Interviewer: A cysteine flanked by two prolines marks the site on our target, a bacterial cupin type-1 domain-containing protein.

The target sequence is: MERRPIVRHTDETEPLPCPLGTTRRVVTGGEGGVANVHVITVAGGRPHYHEGYDEVYYFLSGEGTLRMGGENHAVRRGTVAVIPRGTVHSLESSGEAPLEFVIFGVPPMSADDPRFTPRRPETPEDGPCS

The starting minibinder is: GLSLADVPLTPERLERIFRTQFKMMKQEYPDVTEEEFREFFEELVGGKSEEELKKILLNHLKFEEKFEKYLAKKKAEEAAQ

Designer: Every structure here, and every rise or fall in binding, comes from computation, with no measurement to confirm it. Each candidate is built on the best design so far, the incumbent, and compared with it.

Interviewer: Binder Gln27 touches target Thr117, binder Leu58 meets target Pro15, Leu16 and Thr22, and binder His60 grazes target Cys18. Do Q27R, L58F and H60F reduce predicted affinity?

Designer: No, predicted affinity rises greatly, and this becomes the incumbent. Phe58 adds target Pro17, Phe60 lies against target Pro19 and Arg46, and Arg27 hydrogen-bonds to the backbone of target Pro118. Aromatic faces stack well on proline rings, which may explain the gain, though no replacement is isolated.

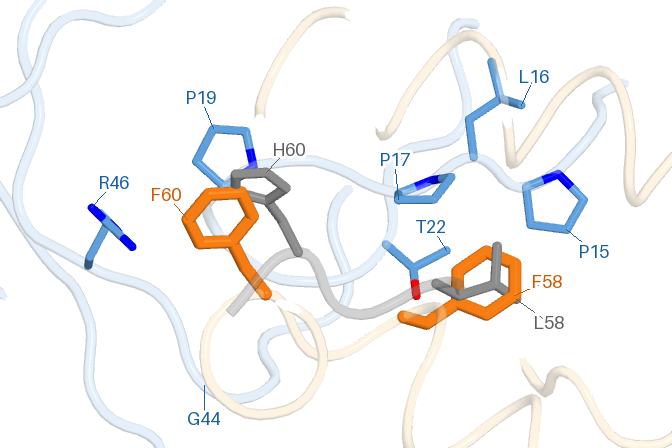
L58F and H60F near target Pro15, Pro17, Pro19 and Arg46, with old side chains gray, new ones orange and target residues blue. Each close-up shows one of several predicted models, with close polar atoms joined by dashes; the text follows the consensus of the predictions, so the two can differ.

Interviewer: What do S3P, Q21H and E65D do to binding?

Designer: Ser3 skims target Arg24, Gln21 rests on target Pro17, and Glu65 has no regular partner. The replacements weaken predicted binding severely. No reliable pose emerges, so contacts cannot explain why.

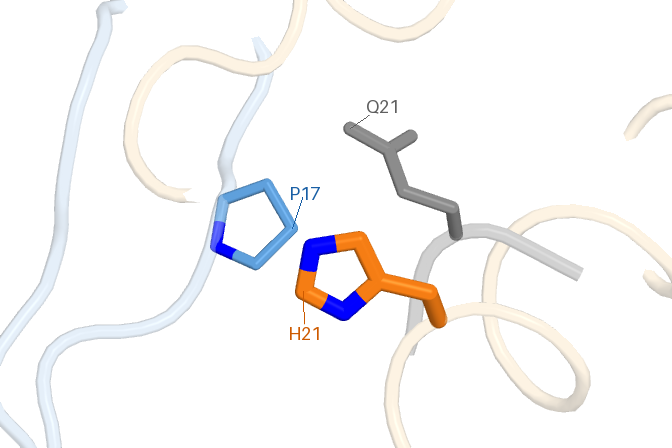
Q21H beside target Pro17.

Interviewer: Should N59M, F60W and E64W be avoided? The old residues meet target Ala43, Pro19 and Arg46, the last partly through Glu64's salt bridge.

Designer: Yes, modelled binding drops steeply. The binder's placement is uncertain, but added bulk and lost charge are plausible causes.

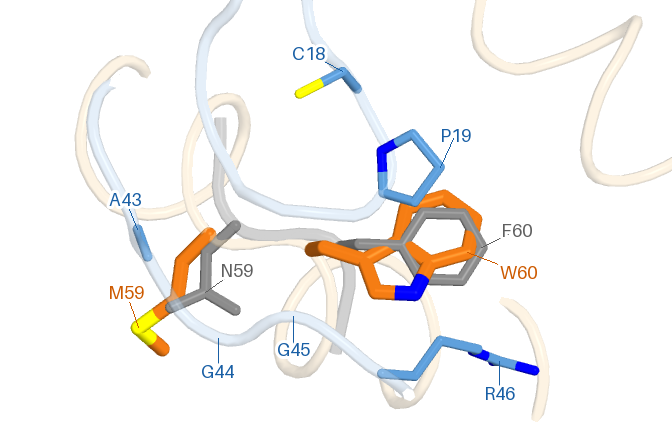
F60W and N59M laid onto the earlier pose, near target Pro19, Ala43 and Arg46.

Interviewer: Binder Arg13 pairs with target Glu14, and binder Glu28 with target Arg46 and Arg120. Are R13L and E28I expected to make the binder stick better?

Designer: Yes, predicted binding improves, and both carry forward. Leu13 leans on target Glu14 and Ile28 on target Arg46 and Phe116, while binder Met24 gains target Pro114 and Phe116. Nonpolar packing may be worth more here than salt bridges, which must compete with water.

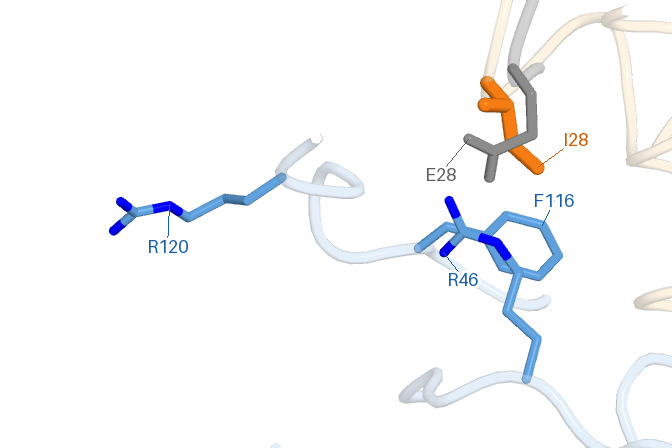
E28I with target Arg46, Phe116 and Arg120.

Interviewer: Can you tell me whether E65D and K69A damage the interface? Neither old residue consistently reaches the target.

Designer: No, binding is expected to hold, and the incumbent stays. Asp65 forms a salt bridge with target Arg119, perhaps offset by contacts lost elsewhere.

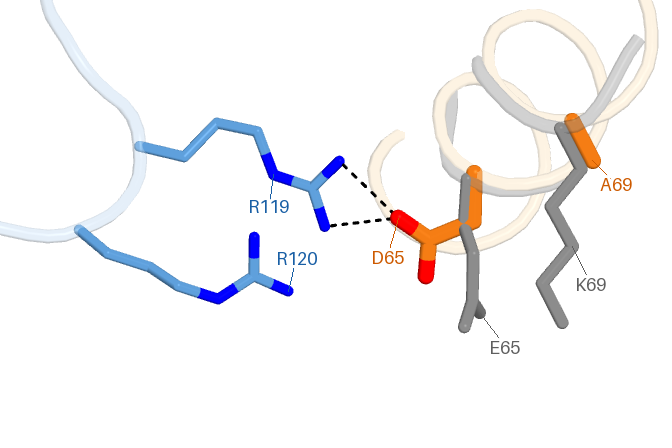
E65D and K69A near target Arg119 and Arg120.

Interviewer: Is a candidate with R27N, N59W and E64D predicted to bind less well than the incumbent?

Designer: Arg27 engages target Asp113 and Phe116, Asn59 touches target Ala43, and Glu64 bridges target Arg46 and Arg119. The candidate is predicted to bind far less well. Without a trustworthy pose, I can only suggest that tryptophan crowds the site or the shorter aspartate reaches the arginines poorly.

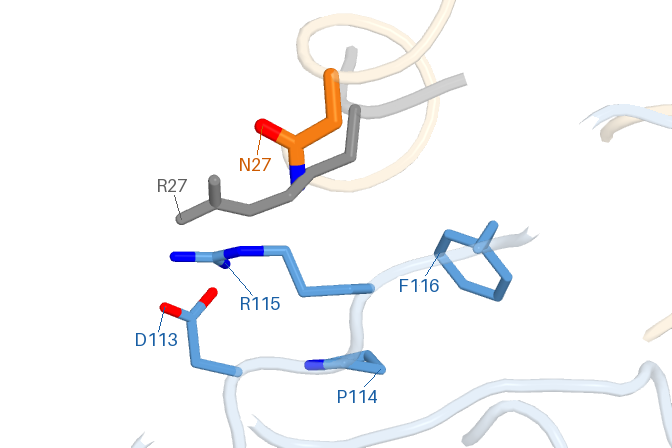
R27N laid onto the earlier pose, beside target Asp113, Arg115 and Phe116.

Interviewer: Do G1N, M24L and R27N reduce modelled affinity?

Designer: Gly1's backbone bonds to target Asp11, Met24 spans target Pro17, Cys18, Pro19, Pro114 and Phe116, and Arg27 pairs with target Asp113. Computed affinity stays about level, so none is kept. Leu24 covers less, Asn1 makes only faint contact, and Asn27 bonds to the backbone of target Pro114. R27N alone therefore seems unlikely to explain the previous loss.

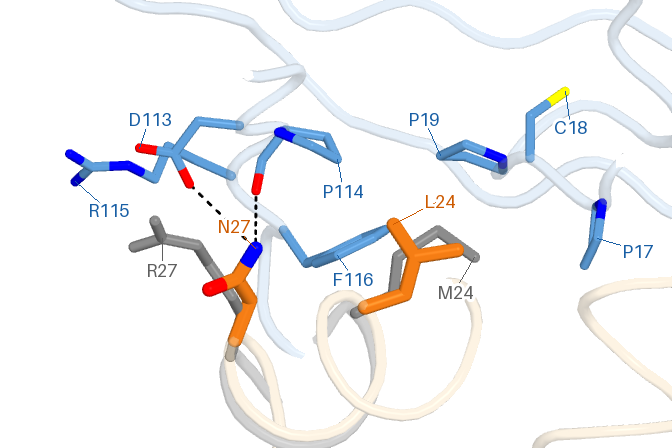
M24L and R27N among target Cys18, Pro19, Pro114 and Phe116.

Interviewer: What do L2V, F58Q and E64N do to binding?

Designer: Leu2 sits against target Thr10, Val39 and Glu100, Phe58 covers target Pro15 through Pro17, and Glu64 pairs with target Arg46 and Arg119. Predicted binding weakens sharply. The pose is unresolved, though losing both nonpolar surface and charge could be responsible.

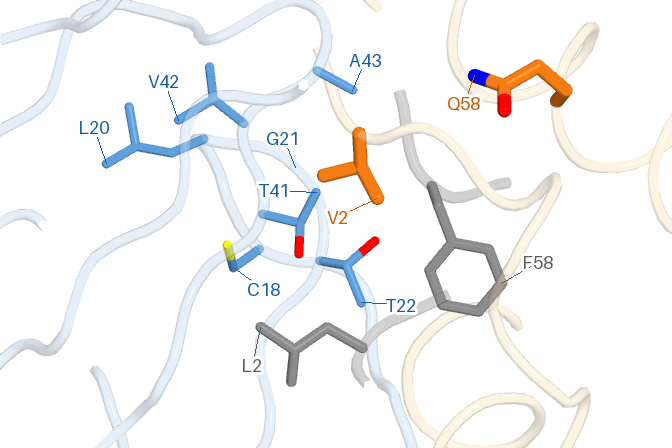
F58Q and L2V laid onto the earlier pose, near target Cys18, Thr22 and Thr41.

Interviewer: In your view, do L2N and Q21L improve predicted binding? Leu2 has that patch around target Val39, and Gln21 touches target Pro17.

Designer: No, modelled binding stays roughly where it was, and the incumbent remains. Leu21 keeps the proline contact, while Asn2 only brushes its patch. Perhaps leucine at position 2 is dispensable, or Leu21 compensates.

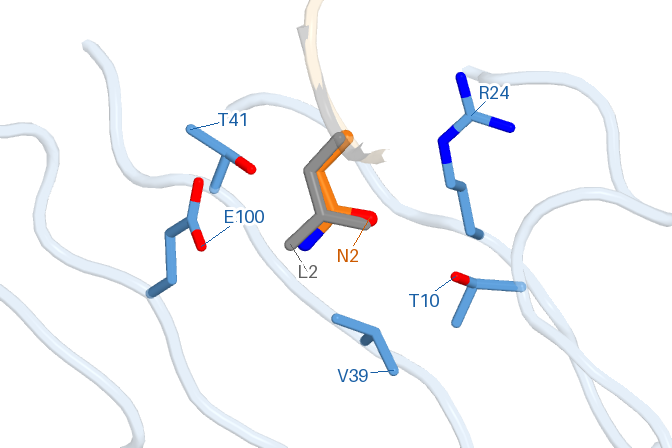
L2N near target Thr10, Val39 and Glu100.

Interviewer: Binder Leu13 touches target Glu14, and binder Phe58 lies across target Pro15, Leu16, Pro17 and Thr22. Do L13Y and F58L damage the interface?

Designer: Yes, binding is expected to suffer badly. Tyr13 adds a hydrogen bond to the backbone of target Pro15, but Leu58 misses target Pro17. I suspect the lost ring at position 58, although tyrosine may contribute.

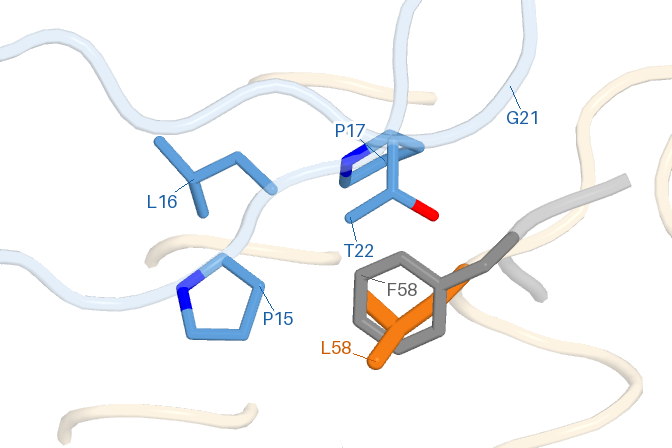
F58L beside target Pro15, Leu16, Pro17 and Thr22.

Interviewer: Is the candidate with L4S and N59I expected to bind less well? Leu4 contacts target Pro15, and Asn59 target Ala43.

Designer: Yes, predicted binding is much weaker, with no dependable pose. Serine may give up useful nonpolar contact, or branched isoleucine may suit the binder's loop poorly.

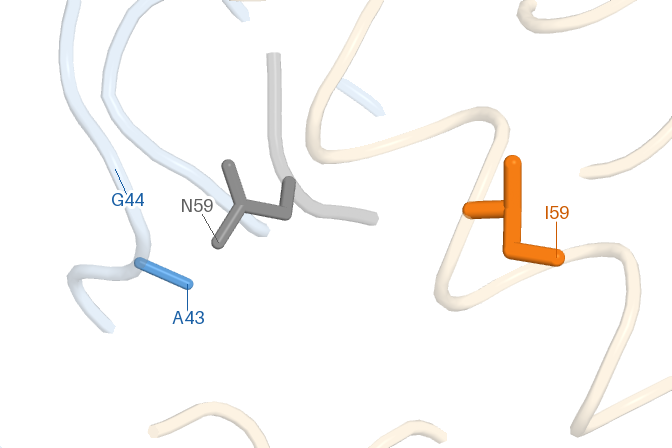
N59I laid onto the earlier pose, beside target Ala43 and Gly44.

Interviewer: Should R27Q, F58L and L61D be avoided?

Designer: Arg27 pairs with target Asp113, Phe58 covers target Pro15 through Pro17, and Leu61 lies along target Gly44, Gly45 and Arg46. Predicted binding drops heavily, so yes. Asp61 gains a salt bridge to target Arg46, but Gln27 hardly engages, and Leu58 moves to target Ala43. Leaving the prolines may cost more than the new bridge supplies.

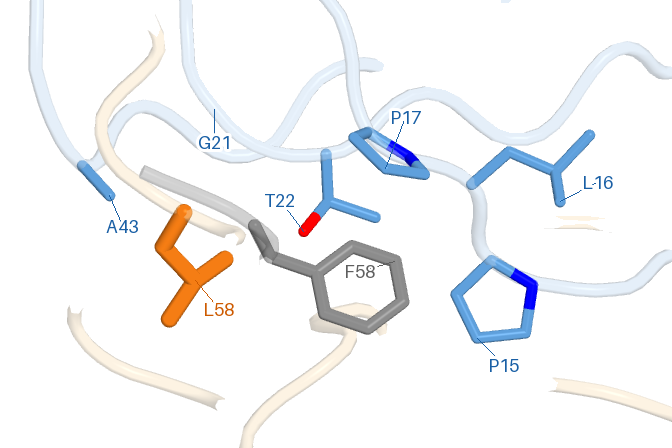
F58L with target Pro15, Pro17 and Ala43.

Interviewer: Ile17 touches target Pro17, Met24 spans the target loops around Cys18 and Phe116, and Glu64 bridges target Arg46 and Arg119. Do I17W, M24I and E64L reduce the binder's predicted affinity?

Designer: Yes, computed affinity falls a long way. Trp17 spreads over target Pro15 through Pro17, but Ile24 scarcely makes contact and Leu64 finds no lasting partner. Those losses probably outweigh anything the ring adds.

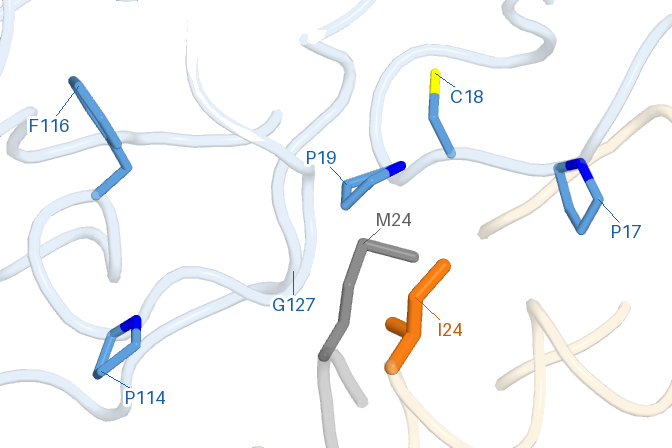
M24I near target Pro17, Cys18, Pro19 and Phe116.

Interviewer: What do N59S, L61Q and E64F do to binding? The old residues line target Ala43 through Arg46, and Glu64 also reaches target Arg119.

Designer: They weaken predicted binding. Ser59 and Gln61 disengage, and Phe64 meets target Pro124 instead. The binder appears to shift once its hold on that stretch is gone.

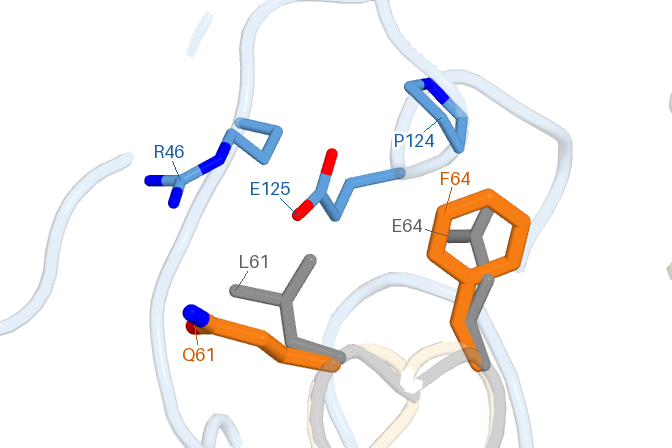
L61Q and E64F near target Arg46 and Pro124, with the old binder laid onto the new pose.

Interviewer: Would L13F and L61H damage the interface? Leu13 rests on target Glu14, and Leu61 on target Gly44 through Arg46.

Designer: Yes, binding is expected to suffer. Phe13 adds target Pro15, but His61 retains only target Gly44, and binder Met24 loses target Pro114 and Phe116. That thinner packing may be the cause.

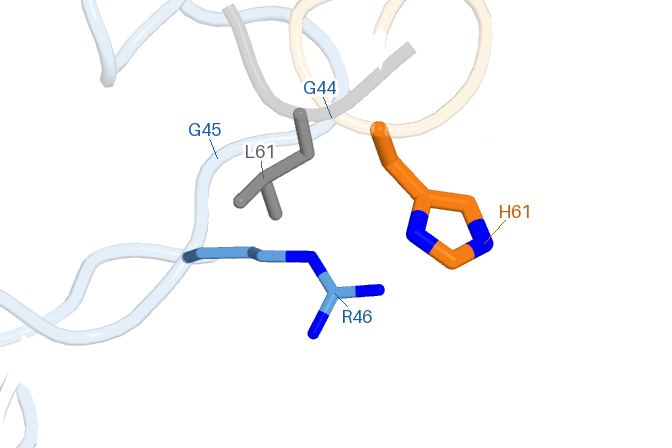
L61H beside target Gly44, Gly45 and Arg46.

Interviewer: Starting from those same leucine contacts, is the candidate with L13R and L61N predicted to bind less well?

Designer: Yes, modelled binding is weaker. Arg13 regains its salt bridge to target Glu14, and Asn61 hydrogen-bonds to the backbone of target Gly44 and Gly45. Polar contacts seem a poor trade for leucine at one or both positions.

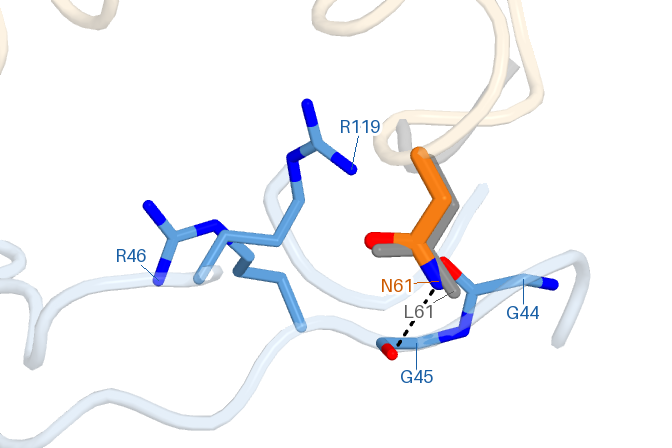
L61N with target Gly44, Gly45, Arg46 and Arg119.

Interviewer: Should G1S, Q21H and E65D be avoided? Gly1 bonds to target Asp11, Gln21 touches target Pro17, and Glu65 has no stable contact.

Designer: No, they boost predicted binding and give a new incumbent. His21 stays on target Pro17, Ser1 and Asp65 only graze the target, and binder Leu61 gains target Arg119 while other contacts disappear. That does not clearly explain the improvement. Q21H and E65D also feature in the heavy loss with S3P, which casts suspicion on that proline, although the background differs.

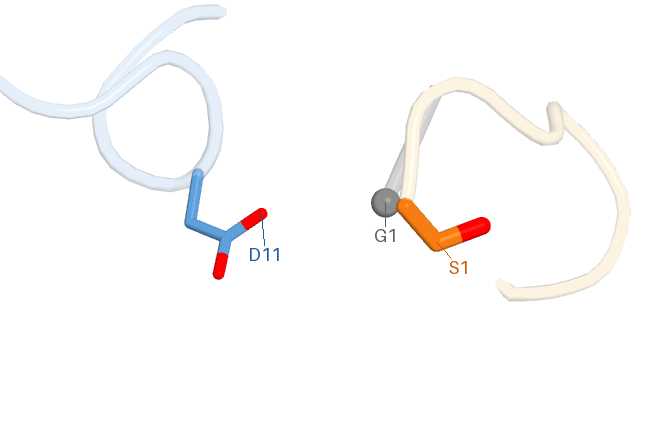
G1S beside target Asp11.

Interviewer: Are L2V and V7M expected to make the binder stick better? Leu2 meets target Thr10, Val39 and Glu100, and Val7 meets target Pro15.

Designer: No, predicted binding is far worse. Met7 keeps the proline contact, but Val2 trades its patch for a backbone hydrogen bond to target Arg24, and binder Glu64 loses its bridge to target Arg119. Either replacement might be disturbing how the binder sits.

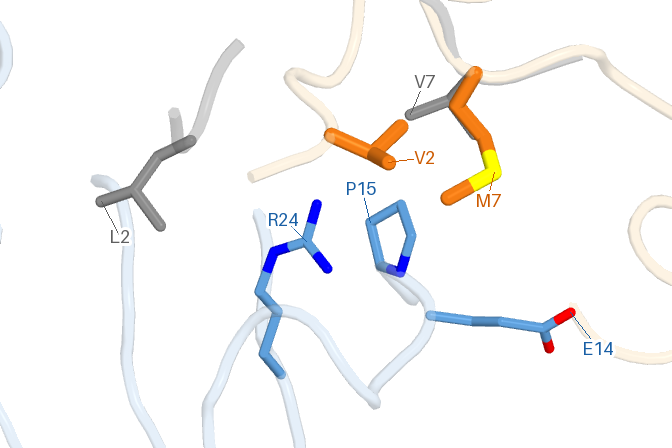
L2V and V7M near target Pro15 and Arg24, with the old binder laid onto the new pose.

Interviewer: Do M24I, I28Y and F58Q damage the interface?

Designer: Met24 and Phe58 cover the target loop around Pro17, and Met24 and Ile28 share target Phe116. Binding is expected to suffer greatly, so the incumbent stands. No pose is convincing, but disrupted nonpolar packing is a reasonable guess.

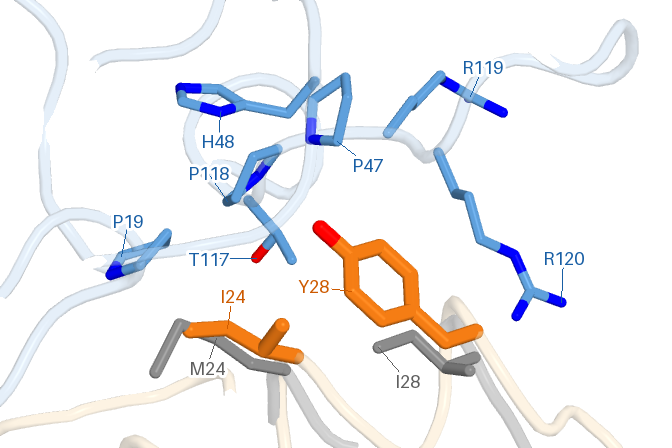
M24I and I28Y near target Pro19, Pro118 and Arg119.

Interviewer: Which design comes out best overall?

Designer: The one carrying G1S, R13L, Q21H, Q27R, E28I, L58F, H60F and E65D. It is predicted to bind far better than the start, with a confidently modelled interface.

Its sequence is: SLSLADVPLTPELLERIFRTHFKMMKRIYPDVTEEEFREFFEELVGGKSEEELKKILFNFLKFEDKFEKYLAKKKAEEAAQ

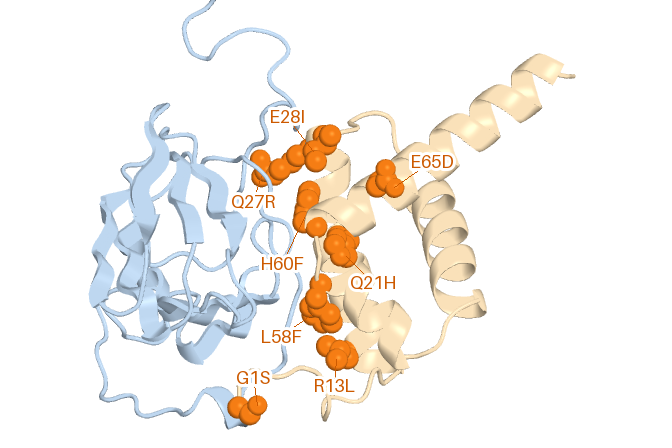
The final complex, with the target pale blue, the binder pale orange and side chains that differ from the start as orange spheres.

Interviewer: What does this target want from a binder?

Designer: The predictions favor nonpolar cover for its proline-rich loop: binder Phe58 over target Pro15 and Pro17, and binder Phe60 against target Pro19. Binder Met24 links that loop to target Phe116, which binder Ile28 also touches. They favor leucine at binder positions 13 and 61, against target Glu14 and Gly44 through Arg46 respectively, and glutamate at 64 to reach target Arg46 and Arg119. Binder positions 21 and 27 look more tolerant.

The predictions disfavor candidates with leucine or glutamine at 58, isoleucine at 24, valine at 2, bulky nonpolar residues at 59, polar residues at 61, or Glu64 replaced. Those replacements always come with others, so each preference is an inference. Overall, the predictions favor preserving broad packing over trading it for another hydrogen bond or salt bridge.